# Designing a nanobody against a DUF2267 protein

The binder covers a mostly helical surface of a DUF2267 domain-containing protein from Pseudonocardiaceae. The patch mixes nonpolar side chains with arginines and runs into a loop bearing glutamates. All structures and binding outcomes here are computed, not measured.

Target: MDYHQFVDEVAERADVSREQAEALTRATLWTLGERITGGEARHIAGQLPVELQTRLIAAEEEAEGFSLDEFIRRTAERAGVDRGTADIGTAAVFATLRDTISGDDVRHMMSQLPLEFREVAPGPRLSDVRVTGGDLP

Starting nanobody: QVQLQESGGGLVQPGGSLRLSCAASGSISSFNYLGWYRQPPGKQREWVATIYRSGAILYADSVKGRFAISRDNAKNTVYLQMNDLKPEDTAVYYCNAVDPNGDSWGQGTQVTVSS

Predicted complex (target, then binder):
Amino acid sequence: MDYHQFVDEVAERADVSREQAEALTRATLWTLGERITGGEARHIAGQLPVELQTRLIAAEEEAEGFSLDEFIRRTAERAGVDRGTADIGTAAVFATLRDTISGDDVRHMMSQLPLEFREVAPGPRLSDVRVTGGDLP
Amino acid sequence: QVQLQESGGGLVQPGGSLRLSCAASGSISSFNYLGWYRQPPGKQREWVATIYRSGAILYADSVKGRFAISRDNAKNTVYLQMNDLKPEDTAVYYCNAVDPNGDSWGQGTQVTVSS
């Protein structure tokens, strides 16, 4: 998935302008890089367009231990949007990441996050119904 | 927002060395990291090296042991010392500076390794 496809998917999922989708994508990835270990961030970044890699790998140190509430607060501030928009935008970016990176890397990333981050699930996917149930997307 | 300008590229023989410089229009000390990327002919831009604000350094496997990234905060300049150059190192080299507000990229400098 290239940069433009990634941003377009975020805009569609969050029902926001392309400009807001770019801001939300950049802000969410930066904040994610602070919340997960630097090693995991770099591992995920290698599967992203170069324009997004730089945002995710900016943090080098051990993961900060902040809540989903703080995650969304930081994202809203960084994207220049209200909290409600950041809430929806964060979910859209996480959903788009799940479509872009390997299932193993999704699983590893989610293992570093509190269970409340699983509530940042996208709406129903228009995915193939042949995909077996029980696997997280 | 800082402007970046690369220099020091050129034609070099295999096994040779080059030192790239990246001059910034403002302070580089506050960026979360500074880095070098390259775009080989007909390929996508790829990561080469990063130096973080803490001083931590990372290299791509393909250049580890041959390239050295450094910075001089007083001169607002980032360097890439490239030794034991190979034809595979032929690319346009871009420097990059990253903070929460955005990314700054240079215009690129051509490095050609050819016998």

Numbering is sequential along each chain and follows no antibody scheme. At the start, the binder's CDR1 rests on target Trp30, Thr54, Ile57 and Ala58. CDR2 reaches target Arg42, Ile57 and Glu60, while CDR3 lies against Trp30, Thr54 and Arg55. Each swap changes a binder residue, and each mutant is built on and compared with the current lead, the best design so far.

## The three loops and the helical face

The p.Asn32His/p.Ser54Arg/p.Asn96His/p.Gly102Lys form is predicted to grip the target far less tightly than the start. In the starting binder, Asn32 touches target Trp30, Ser54 hydrogen-bonds to Glu60, Asn96 grazes Thr54, and the Gly102 backbone bonds to Arg55. Lysine beside that arginine could be repelled, but the mutant has no reliable pose and no swap can be singled out.

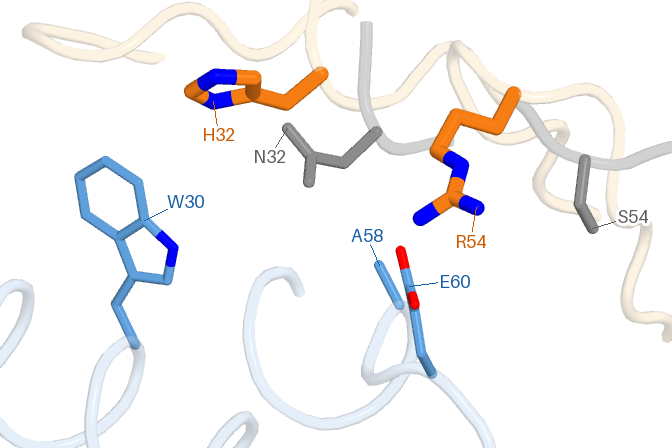
The p.Asn32His/p.Ser54Arg swaps near target Trp30, Ala58 and Glu60, with old side chains gray, new ones orange and target residues blue. These views use one predicted model apiece and draw its polar contacts as dashes; some don't hold up in repeat predictions, and the text doesn't count them.

Predicted binding, given p.Tyr52Glu/p.Ala56Lys, drops. Binder Tyr52 originally bonds to the backbone of target Ile57 and leans on Glu60, which binder Ala56 only brushes. Glutamate at 52 may clash in charge with Glu60, though the mutant's placement is too uncertain to tell.

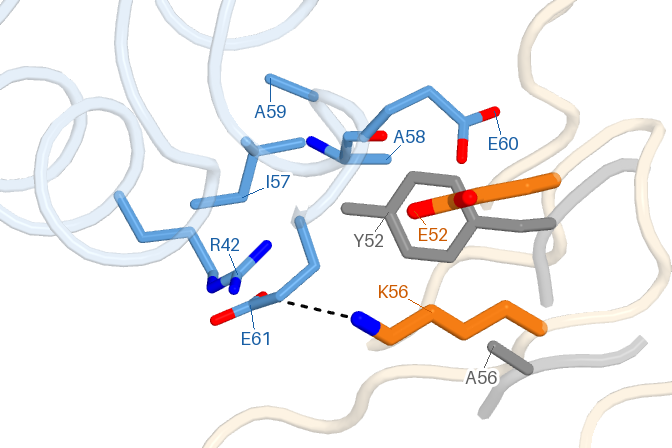
The p.Tyr52Glu/p.Ala56Lys swaps with target Arg42 and Ile57 through Glu61.

In the p.Tyr33Ala/p.Tyr52Arg/p.Leu58Ser/p.Val98Leu variant, predicted recognition of the target is greatly improved. Binder Ala33 keeps only target Ala58 of the tyrosine's three partners, while binder Trp47 and Thr50 now meet Ile57. Binder Arg52 bonds to the backbone of target Ile57 and Ala59, despite the like charge of nearby Arg42. Binder Ser58 adds hydrogen bonds to target Arg42 and Glu61, and Leu98 adds Arg55 to valine's contacts with Trp30 and Thr54.

Binder residues 99 and 100 lose backbone bonds to that arginine. A closer fit and new polar contacts plausibly outweigh this, but the credit is shared. All four swaps enter the current lead.

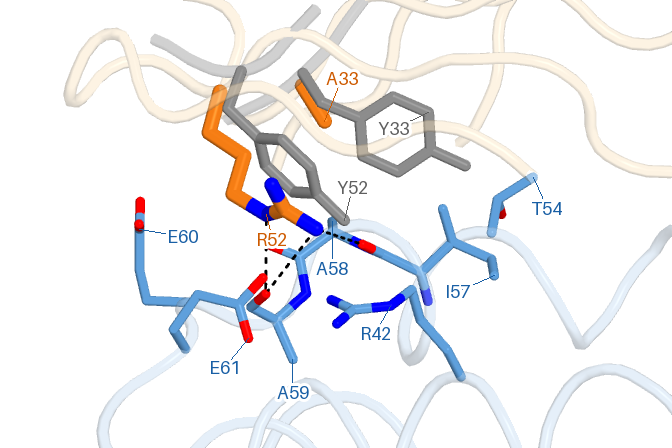
The p.Tyr33Ala/p.Tyr52Arg swaps with target Arg42, Thr54 and Ile57 through Glu61.

The p.Asn32Leu/p.Ala33Val/p.Ser54His/p.Asp99Leu form is expected to hold the target much more weakly. In the lead, binder Asn32 and, faintly, Asp99 touch target Trp30, Ala33 meets Ala58, and Ser54 bonds to Glu60. Extra bulk or lost polarity may spoil this fit, but no dependable pose shows how.

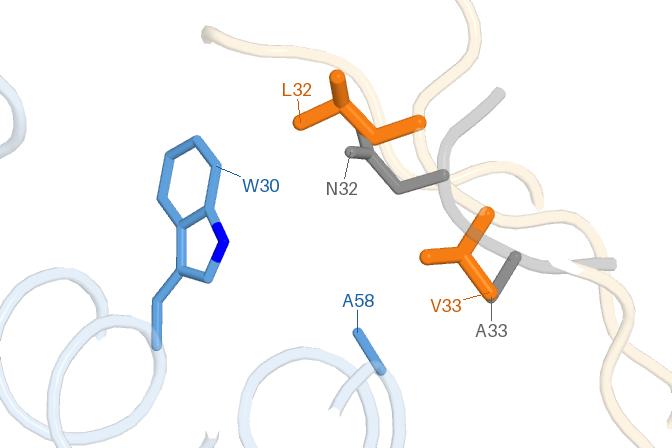
The p.Asn32Leu/p.Ala33Val swaps beside target Trp30 and Ala58.

## CDR2 and the target's acidic loop

With p.Asn32Tyr/p.Arg52Lys/p.Leu98Tyr/p.Asp99Asn, computed binding falls. Binder Tyr32 still touches target Trp30, Tyr98 trades Trp30 for Ala58 and a hydrogen bond to Arg55, and Asn99 finds no steady partner. Binder Lys52 forms a salt bridge with target Glu61 but loses the Ile57 backbone bond, perhaps because one amino group cannot span what arginine's broad tip does. Binder Asp103 also loses its salt bridge to target Arg55, so the cause may lie elsewhere.

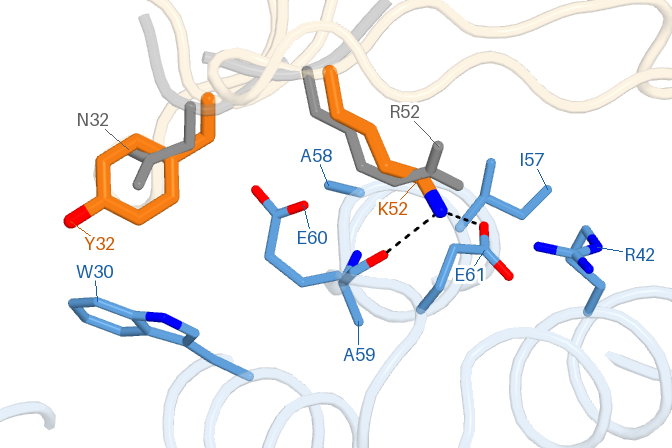
The p.Asn32Tyr/p.Arg52Lys swaps with target Trp30, Arg42 and Ile57 through Glu61.

The p.Ser54Tyr/p.Ser58Phe variant shows poorer predicted recognition than the current lead. Binder Tyr54 gives up the bond to target Glu60, and Phe58 rests on Arg42 without serine's bonds to Arg42 and Glu61. Binder Arg52 gains a salt bridge to target Glu60 but releases the Ile57 backbone. Small hydroxyl side chains seem to suit this charged edge better than rings.

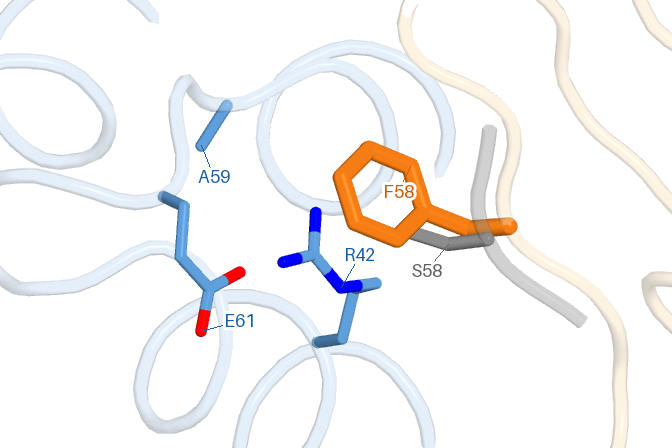
The p.Ser58Phe swap near target Arg42, Ala59 and Glu61.

The p.Ser58Glu/p.Asn96Gln form has a weaker modelled grip. Binder Glu58 makes a salt bridge with target Arg42 but no longer bonds to Glu61. Binder Gln96 skims target Thr54 as before, and binder Arg45 leaves Val50. Serine's hydroxyl can both donate and accept, which may serve two oppositely charged neighbors better than a carboxylate.

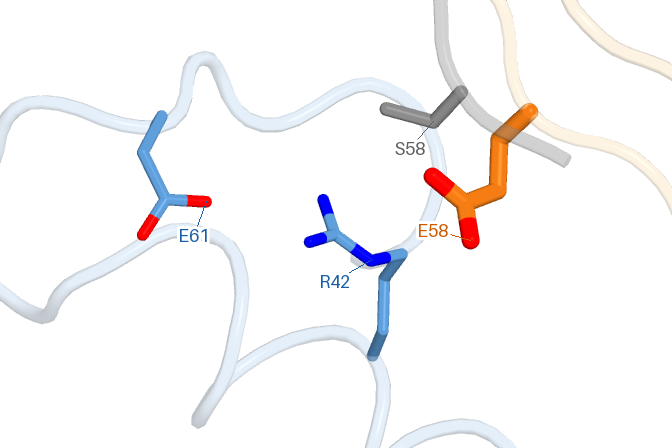
The p.Ser58Glu swap with target Arg42 and Glu61.

## CDR3 along the target's helices

Given p.Asn101Tyr, predicted binding declines. Binder Asn101 has no stable partner, and tyrosine only grazes target Arg26 and Arg55. Although the binder's Asp99 backbone regains target Arg55, Asp103 loses its salt bridge there, and Asn32 and Leu98 leave Trp30. The ring appears to unsettle its neighbors for little return.

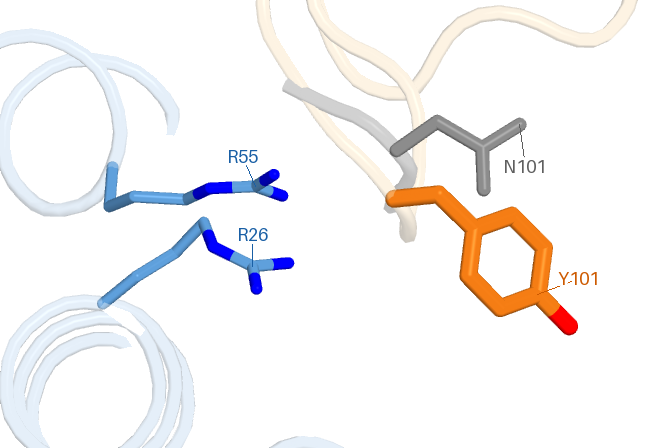
The p.Asn101Tyr swap near target Arg26 and Arg55.

In the p.Asp103Asn variant, predicted recognition is far poorer. Binder Asp103 hydrogen-bonds to target Thr54 and pairs with Arg55. With asparagine the nanobody docks differently, and the residue instead bonds to the backbone of target Arg13. Since the two side chains are nearly the same shape, the negative charge probably helps anchor the pose.

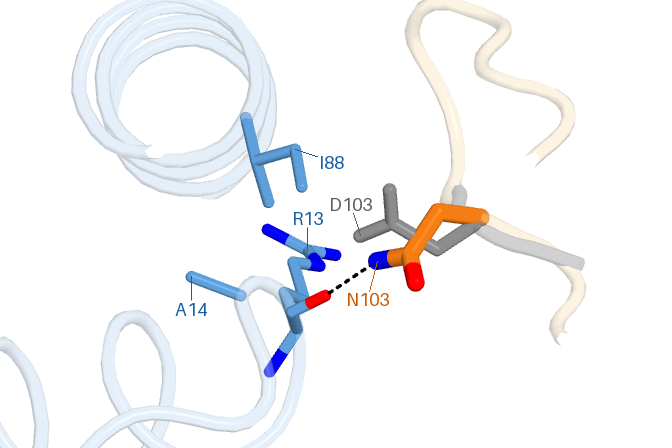
The p.Asp103Asn swap near target Arg13, Ala14 and Ile88, with the old binder superimposed on the new pose.

The p.Leu98Tyr/p.Asp99Ser/p.Pro100Ile/p.Gly102Ala form is predicted to grip much less tightly. In the lead, binder Leu98 and Pro100 lie on target Trp30, while Asp99 and Gly102 brush Trp30 and Arg55 respectively. Replacing both proline and glycine could reshape the loop, but no trustworthy pose emerges to check this.

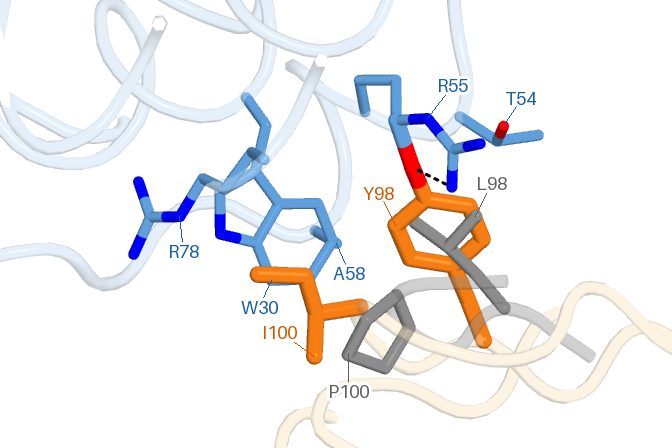
The p.Leu98Tyr/p.Pro100Ile swaps with target Trp30, Thr54, Arg55, Ala58 and Arg78.

Expected binding drops sharply with p.Thr50Trp/p.Ser58Glu/p.Leu98Ala/p.Asp99Ile. Binder Trp50 extends from target Ile57 to Ala58, and the backbone of binder Ile99, Pro100 and Gly102 bonds to target Arg55. However, binder Ala98 no longer reaches target Thr54 or Arg55, and Glu58 pairs with Arg42 while sitting near the like-charged Glu61. Lost packing and repulsion may outweigh the gains.

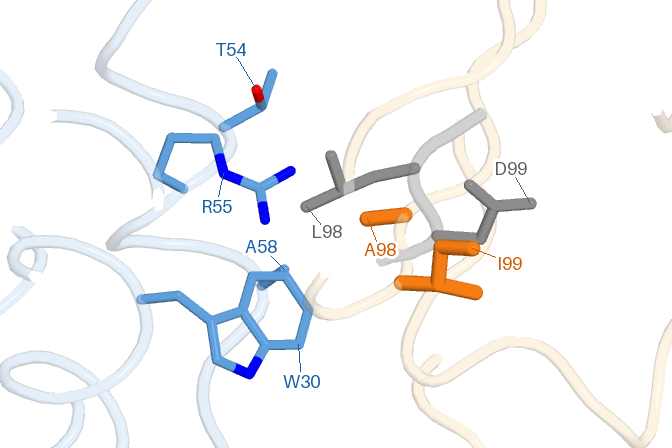
The p.Leu98Ala/p.Asp99Ile swaps with target Trp30, Thr54, Arg55 and Ala58.

## CDR1 and CDR3 around target Trp30 and Arg55

The p.Asn32Pro variant is computed to recognize the target less well. Proline keeps the contact with target Trp30, while binder Tyr37 gains Ile57 and the Asp99 backbone gains Arg55. These contacts do not explain the decline; a stiffened CDR1 or the missing amide might.

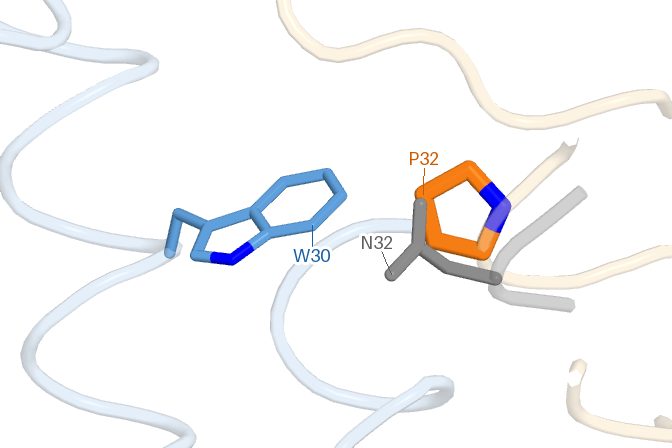
The p.Asn32Pro swap beside target Trp30.

The p.Asn101Tyr/p.Asp103Glu form is predicted to grip more tightly. Binder Tyr101 just brushes target Trp30. Binder Glu103 keeps the hydrogen bond and packing with target Thr54, though not the Arg55 salt bridge, and the backbone of Asp99 and Gly102 now bonds to that arginine. Binder Asn32 and Leu98 leave target Trp30, and Ser58 loses its Arg42 bond.

Because Tyr101 alone was unfavorable, glutamate makes the difference, at least alongside that tyrosine. Its extra length may let CDR3 settle differently while retaining the charge. Both swaps join the current lead.

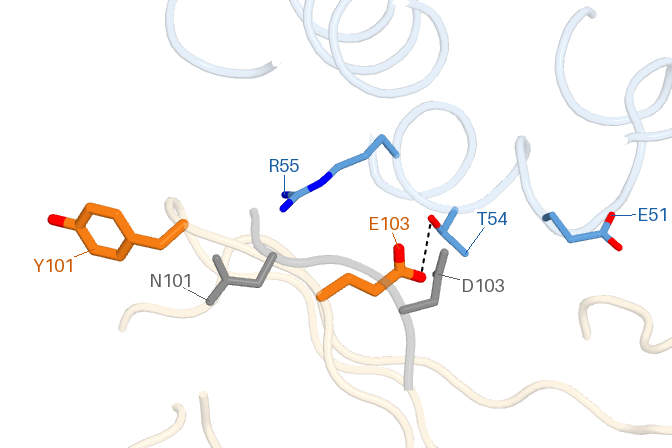
The p.Asn101Tyr/p.Asp103Glu swaps with target Glu51, Thr54 and Arg55.

Modelled binding rises with p.Asp99Thr, which is carried forward. Threonine keeps the same backbone bond to target Arg55, and binder Thr50 gains contact with Ala58. The new side chain has no evident partner, so its benefit may be indirect, through loop shape.

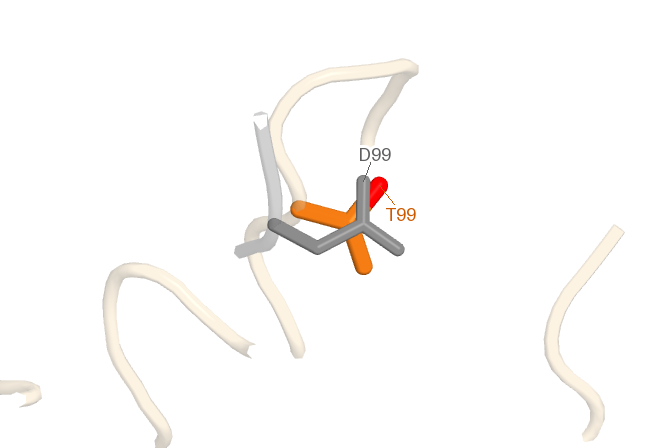
The p.Asp99Thr swap, with no target residue near enough to be drawn.

In the p.Asn32Tyr variant, predicted recognition is much poorer than in the current lead. Binder Asn32 by now hydrogen-bonds to target Arg55, whereas tyrosine rests on Trp30. Binder Thr99 and Gly102 also lose their backbone bonds to that arginine, and Thr50 leaves target Ala58. The small amide seems to support a whole network around Arg55.

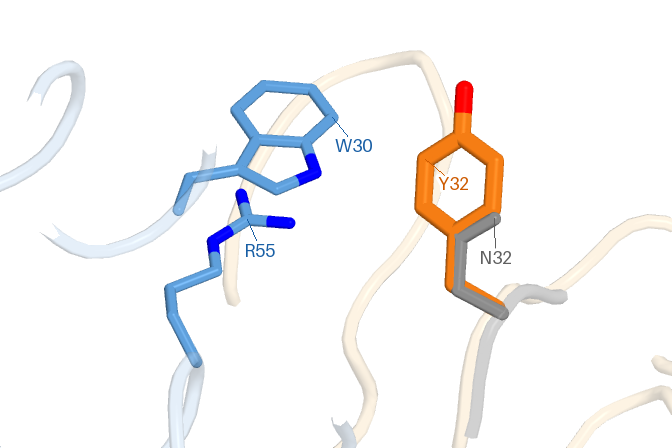
The p.Asn32Tyr swap with target Trp30 and Arg55.

## The interface as a whole

The best design carries p.Tyr33Ala/p.Tyr52Arg/p.Leu58Ser/p.Val98Leu/p.Asp99Thr/p.Asn101Tyr/p.Asp103Glu. It is predicted to bind far better than the start, with a confidently modelled interface.

Final nanobody: QVQLQESGGGLVQPGGSLRLSCAASGSISSFNALGWYRQPPGKQREWVATIRRSGAISYADSVKGRFAISRDNAKNTVYLQMNDLKPEDTAVYYCNALTPYGESWGQGTQVTVSS

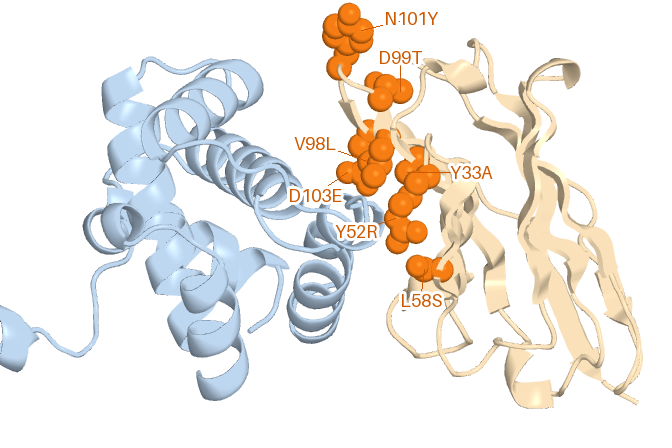
The final complex, with the target pale blue, the binder pale orange and side chains that differ from the start as orange spheres.

On the target's helices, the predictions favor close packing around Thr54, Ile57 and Ala58, supplied by binder Ala33, Tyr37, Trp47, Thr50, Leu98 and Trp105. They favor hydrogen bonds to target Arg55 from binder Asn32 and the backbone of Thr99 and Gly102. Binder position 103 prefers an acid: in the final model, glutamate bonds to target Thr54 and forms a salt bridge with Arg26.

Along the target's loop, they favor binder Arg52 for bonding to the backbone from Ile57 to Ala59, and Ser54 for Glu60. Serine is also preferred at binder position 58, although it has no steady contact in the final model. Evidence for these CDR2 choices, and for Ala33 and Leu98, comes only from combined swaps.

The clearest changes to avoid are neutralizing binder position 103 and putting tyrosine or proline at 32. More tentatively, the predictions disfavor rings at binder positions 54 and 58, and glutamate at 52 or 58, near the target's own glutamates.